Client: How can a small helical binder grip a surface where greasy side chains and prolines lie among charged and polar groups? My target is an RNA-binding protein from Streptomycetaceae, possibly a single domain of it.

Target: MTDTAEWEAAKRDFPIGHPVTGRIAAVRPFGMFVALPGRPEVIAVLDAISYHPDQDPIPPEQWPGVGEEIGAVVSSHAEHNHQIKLRVG

Starting binder, 88 residues: MREKVKKEFEKVMEIGRRFKDEVLIGTMEYLYEKLDNAPDEFLEYIGEKLKDFLDKADKLSKRKLKRVIMKLMSQLGTDYVYYERKNQ

Predicted structure:
Amino acid sequence: MTDTAEWEAAKRDFPIGHPVTGRIAAVRPFGMFVALPGRPEVIAVLDAISYHPDQDPIPPEQWPGVGEEIGAVVSSHAEHNHQIKLRVG
Amino acid sequence: MREKVKKEFEKVMEIGRRFKDEVLIGTMEYLYEKLDNAPDEFLEYIGEKLKDFLDKADKLSKRKLKRVIMKLMSQLGTDYVYYERKNQ
């Protein structure tokens, strides 16, 4: 669980609109959890519907696998669950 | 409350299965299986979201309905992780 101080620091490190490079930490049916550099306790999520936000979700067999790096952009800071939301497109 | 939420979730799954989308179906099935062990706090949250969706579903075009239900299921999935960690 990311406490308030860690969450505020994460938002400073990963501002909305900022490009980031992360590594796929886990895959779920709804999307992927991404490990962000320097902040291993921060939950960052690339939702399947946010992969290409103007298109239908990419089928899971086309998603990057656990351990692969991915370039993304911070799309929002989800305050209710302290999650960094990402998008590719 | 748990059985009521499960029944409402089943109604949503019936709607979502019509689109035959692998991501949507997989997400709905994942979440449905989690309902048996979900904390009461999460069940209350889910129940509110399911009711809101079901009240509006028949007013949406087919394309918008698919996007709304996919967005709802993704949101519930990421929120389940939060509630799961909170209640370890």

Consultant: It has to cover the greasy parts without stranding polar groups. Every structure and outcome here is a computed prediction, untested by experiment. Each round edits the incumbent, the best binder so far.

Client: First come S to V at position 74 and T to S at 78, in helix 4. S74 hydrogen-bonds to target D47 and touches I49; T78 meets target F30, V45, Q83 and K85. Should we expect improvement?

Consultant: Yes, improvement is expected, and both edits stay. V74 trades the hydrogen bond for contact with target F30, while S78 keeps its bonds to Q83 and K85. Extra nonpolar cover may explain it.

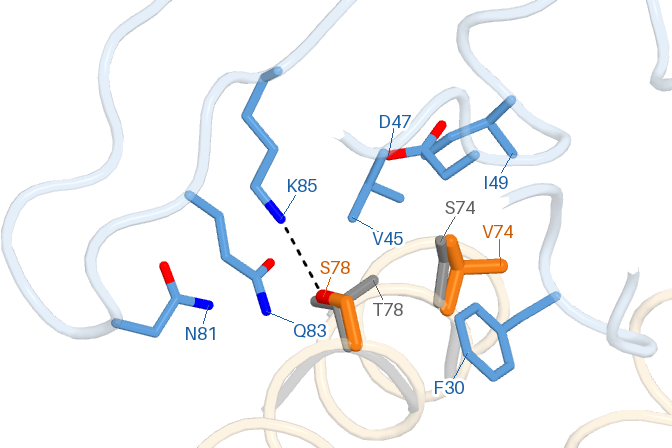
S to V at 74 and T to S at 78 near target F30, D47 and K85, with old side chains gray, new ones orange and target residues blue. The close-ups each come from a single predicted structure, whose polar contacts are dashed; the discussion ignores those that don't recur across predictions.

Client: Does G to D at position 77, with V to F at 81, favor binding? G77 grazes target F30; V81 rests against F33.

Consultant: The prediction strongly disfavors it. No reliable complex emerges, perhaps because charge and bulk crowd those aromatic rings.

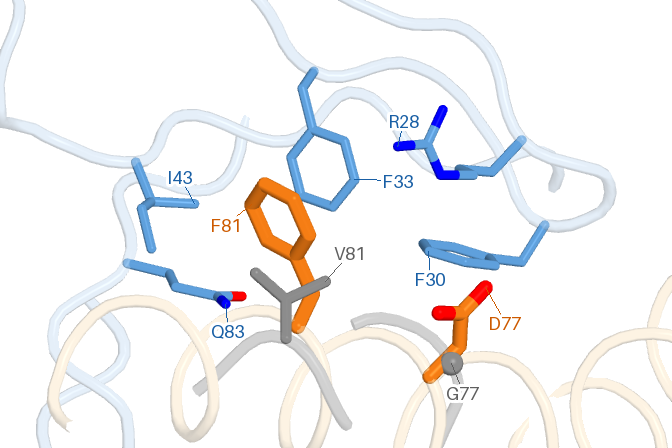
G to D at 77 and V to F at 81, overlaid on the earlier pose, near target F30 and F33.

Client: Are V to Y at position 23, M to I at 70 and D to A at 79 a downgrade? V23, in helix 2, touches target A48, P57 and P60; M70 touches I49; D79 hydrogen-bonds to H80 and N81.

Consultant: Yes, a large predicted downgrade, with placement uncertain. Alanine cannot make aspartate's side-chain bonds, though any of these edits could be responsible.

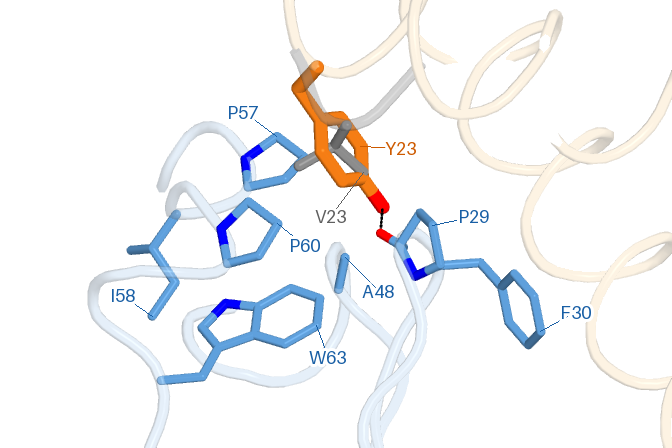
V to Y at 23, near target A48, P57 and P60.

Client: Do T to W at position 27 and M to Y at 70 raise, lower or preserve binding? T27 lies against target F30 and bonds to its backbone; M70 touches I49.

Consultant: They sharply lower predicted binding, leaving no dependable pose. Tryptophan may be too large for threonine's space.

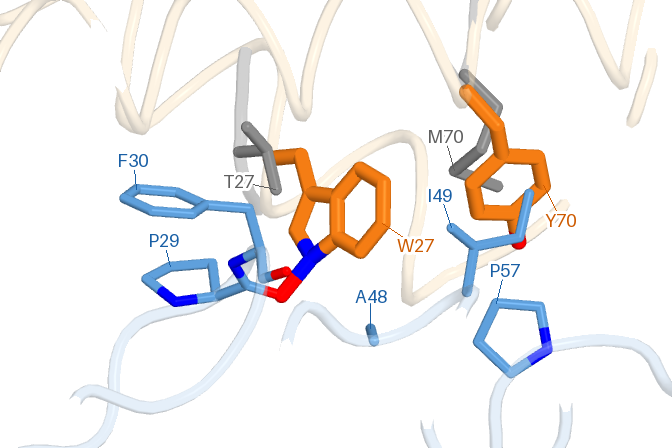
T to W at 27 and M to Y at 70, near target F30 and I49.

Client: Should V to L at position 23 and Y to N at 30 help? V23 meets target A48, P57 and P60; binder Y30 covers target R28, P29 and F30.

Consultant: No, expect a steep decline. The binder finds no convincing position, possibly for want of that covering ring.

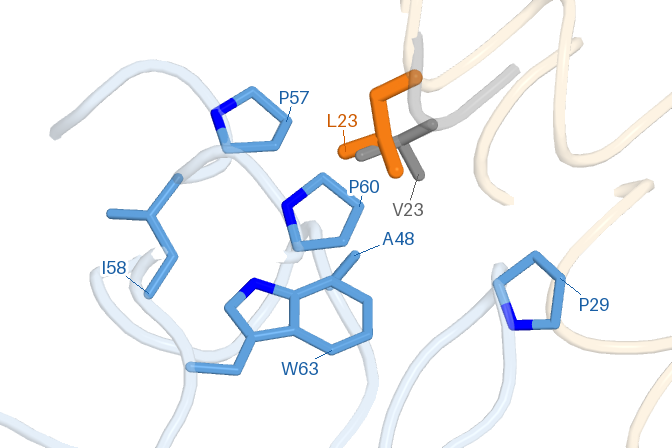
V to L at 23, near target A48, P57 and P60.

Client: Does G to Y at position 77, with R to Y at 85, favor binding? G77 skims target F30; R85 touches I43.

Consultant: It is heavily disfavored in the model, with no trustworthy arrangement. Glycine may permit a close approach that tyrosine blocks.

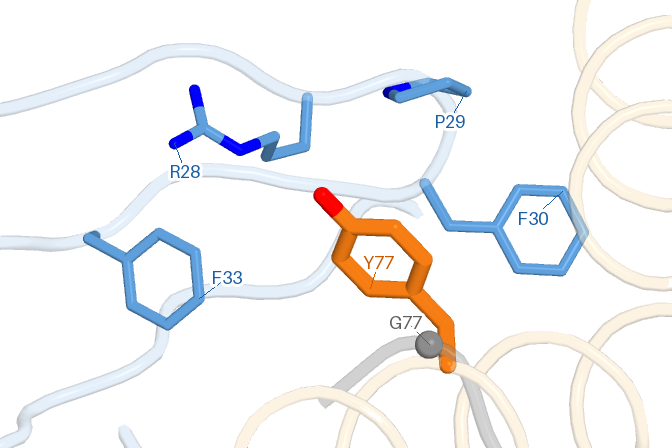
G to Y at 77, near target P29, F30 and F33.

Client: Are E to R at position 22, G to M at 77 and S to I at 78 a downgrade? E22 touches target P60 near the like-charged E61; G77 skims F30; S78 meets V45, Q83 and K85.

Consultant: Yes, a severe one is predicted, without a settled complex. Crowding at 77 and 78 could outweigh any relief of repulsion.

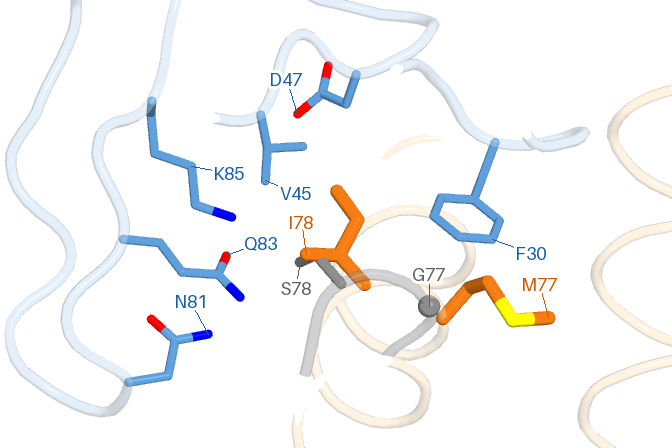
G to M at 77 and S to I at 78, near target F30, V45 and Q83.

Client: What do Y to D at position 30 and G to W at 77 do to binding? Y30 covers target R28, P29 and F30; G77 brushes that same phenylalanine.

Consultant: Modelled binding falls greatly, and the pose is unreliable. Lost ring contact and added bulk are both plausible causes.

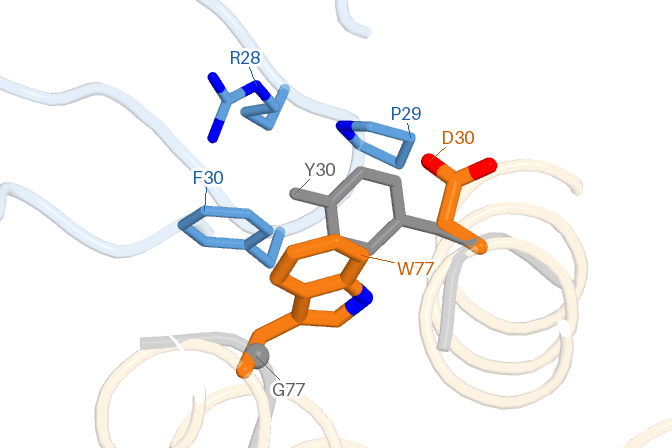
Y to D at 30 and G to W at 77, near target R28, P29 and F30.

Client: Should T to I at position 27 and Y to W at 30 help? T27 bonds to target F30's backbone; Y30 spans target R28 through F30.

Consultant: Yes, expect a large improvement, and both carry forward. I27 and W30 each sit against target P29 and F30, while binder residues 22 and 23 shift toward P59 and I58. Nonpolar cover apparently outweighs the lost hydrogen bond.

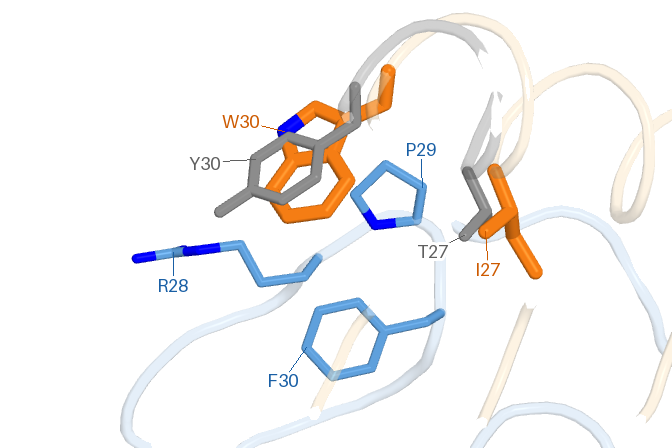
T to I at 27 and Y to W at 30, near target P29 and F30.

Client: Does V to I at position 74, with R to Y at 85, favor binding? V74 now touches target D47, and R85 touches I43.

Consultant: The prediction disfavors it. I74 adds target F30 and I49, but Y85 leaves I43 and only grazes M1, which may cost more.

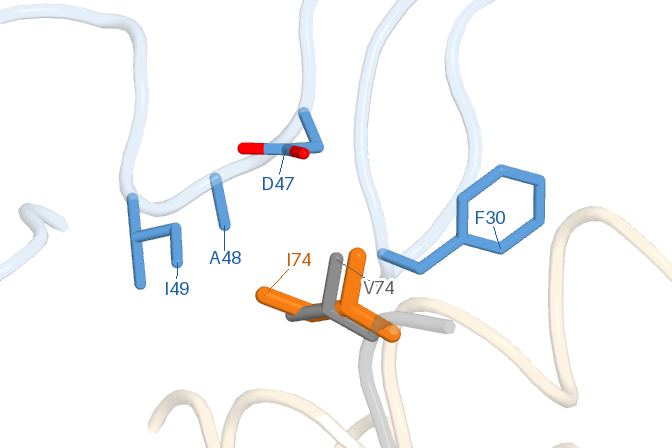
V to I at 74, near target F30, D47 and I49.

Client: Are D to E at position 40 and S to A at 78 a downgrade? D40, in helix 3, has no lasting contact; S78 touches target F30 and bonds to Q83 and K85.

Consultant: No, a predicted upgrade, and the new incumbent. A78 loses the K85 bond but keeps the rest, including its backbone bond to Q83. Binder Y82 and K86 reach target M1; E40 stays unengaged. Alanine's small size and helix preference may help.

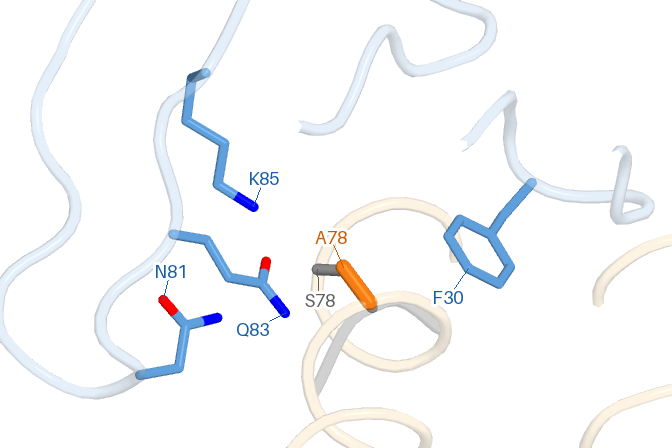
S to A at 78, near target F30, Q83 and K85.

Client: How do E to T at position 22, M to W at 70 and Y to S at 82 affect binding? E22 touches target P59; M70 touches I49 and P57; Y82 touches M1 and N81.

Consultant: They lower it greatly in the model. T22 disengages, W70 adds target A48, and S82 bonds to Q83. Binder residues 82 and 86 both leave target M1, a possible cause.

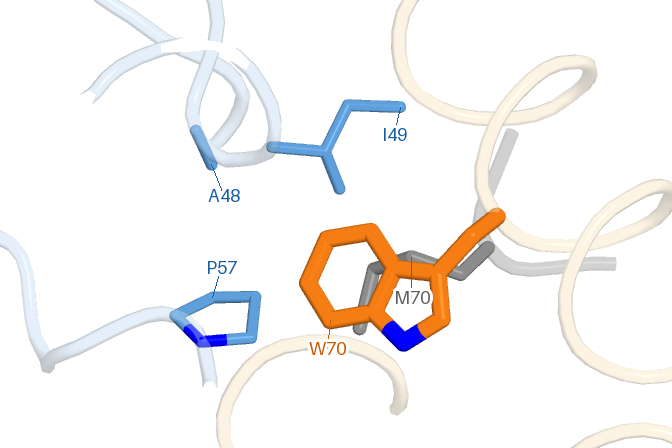
M to W at 70, near target A48, I49 and P57.

Client: Should G to V at position 77 and K to L at 86 help? G77 skims target F30; K86 touches M1.

Consultant: No, expect a large decline, with no credible pose. Even valine may be too big at 77.

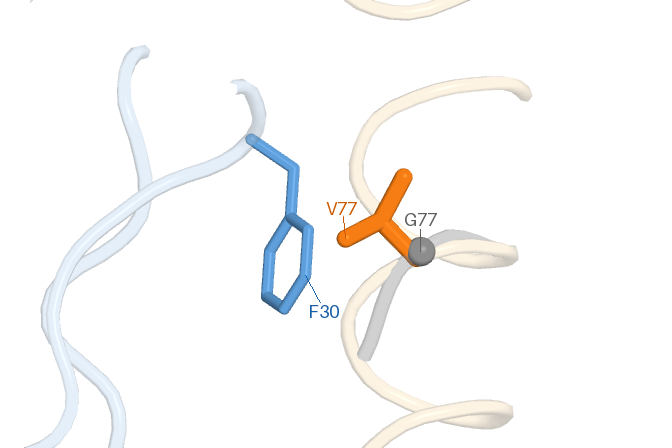
G to V at 77, overlaid on the earlier pose, near target F30.

Client: Do E to L at position 22, M to F at 70 and Q to D at 75 favor binding? E22 touches target P59 near E61; M70 meets I49 and P57; Q75 has no stable partner.

Consultant: The prediction favors them, and all are kept. F70 retains methionine's partners, L22 disengages, and V74 regains target F30. A firmer ring contact or less repulsion from E61 may compensate for D75 sitting near the like-charged target D47.

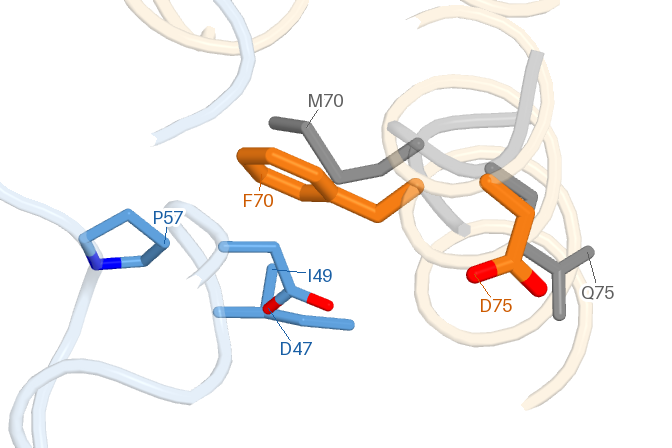
M to F at 70 and Q to D at 75, near target D47, I49 and P57.

Client: Are V to F at position 23, A to Y at 78 and Y to N at 82 a downgrade? V23 touches target P57; A78 meets F30 and Q83; Y82 meets M1 and N81.

Consultant: Yes, a major predicted downgrade, with placement unresolved. Tyrosine probably overfills the space at 78, though the other edits may contribute.

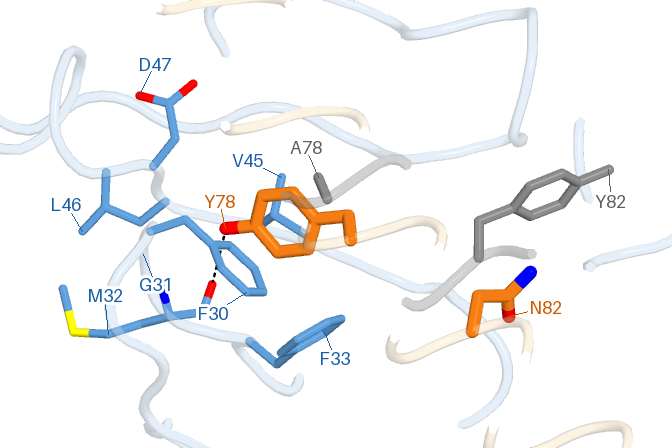
A to Y at 78 and Y to N at 82, with target F30, F33 and V45.

Client: Do W to Y at position 30 and Y to F at 45 raise, lower or preserve binding? W30 covers target P29 and F30; binder Y45 touches and hydrogen-bonds to target H80.

Consultant: They roughly preserve predicted binding, so the incumbent stays. Both rings keep their partners, though the H80 bond goes. Tyrosine seems adequate at 30, hinting that I27 mattered in the earlier gain.

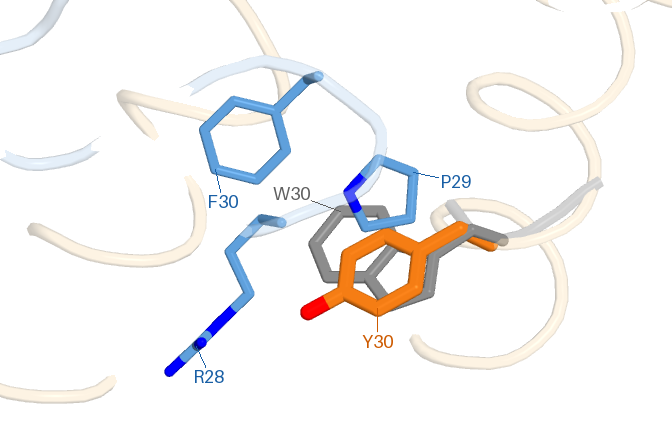
W to Y at 30, near target P29 and F30.

Client: Should V to F at position 74 and Y to H at 82 help? V74 nestles among target F30, D47 and I49; Y82 meets M1 and N81.

Consultant: No, expect a sharp decline and no well-defined complex. Phenylalanine may not fit valine's niche.

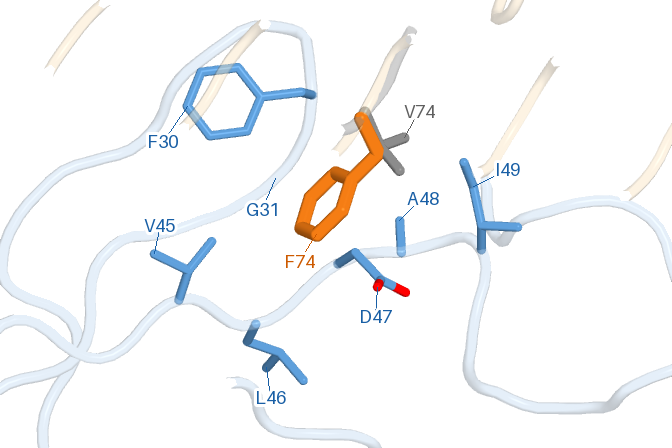
V to F at 74, near target F30, D47 and I49.

Client: Do F to N at position 70 and K to I at 71 favor binding? Both old residues touch target I49, and F70 also reaches P57.

Consultant: They are strongly disfavored in the prediction. Both still meet I49, but N70 loses P57, suggesting that this spot needs nonpolar reach.

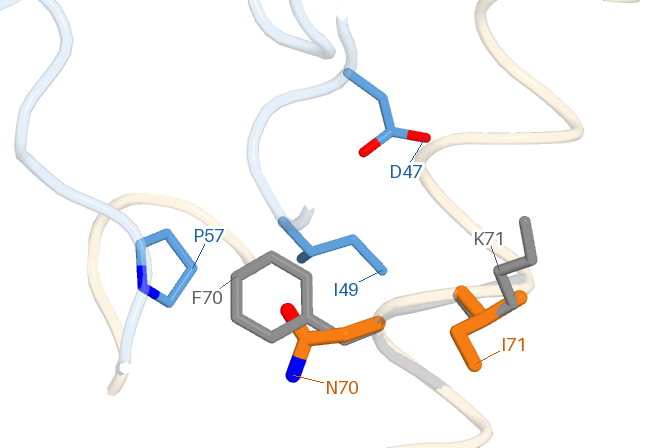
F to N at 70 and K to I at 71, near target I49 and P57.

Client: Which design is best overall?

Consultant: The one from round 14, predicted to be far better than the start, with a confidently modelled interface: MREKVKKEFEKVMEIGRRFKDLVLIGIMEWLYEKLDNAPEEFLEYIGEKLKDFLDKADKLSKRKLKRVIFKLMVDLGADYVYYERKNQ

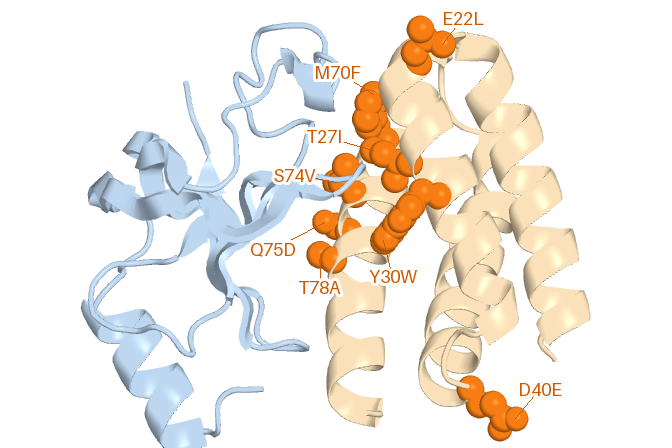
The final complex, with the target pale blue, the binder pale orange and changed side chains as orange spheres.

Client: What does this target want from a binder?

Consultant: The predictions favor nonpolar cover of target P29 and F30 by binder I27 and an aromatic at 30, with compact V74, A78 and V81 also around F30. They favor binder F70 across target I49 and P57, V23 beside P57, and Y82 against M1 and N81. Polar anchoring comes from binder D79 to target H80 and N81, and from the backbone at 78 to Q83.

They argue against replacing binder G77, enlarging 23 or 78, putting a ring at 74, or placing small polar residues at 30, 70 or 82. Edits always came in combination, so each single-position preference remains an inference.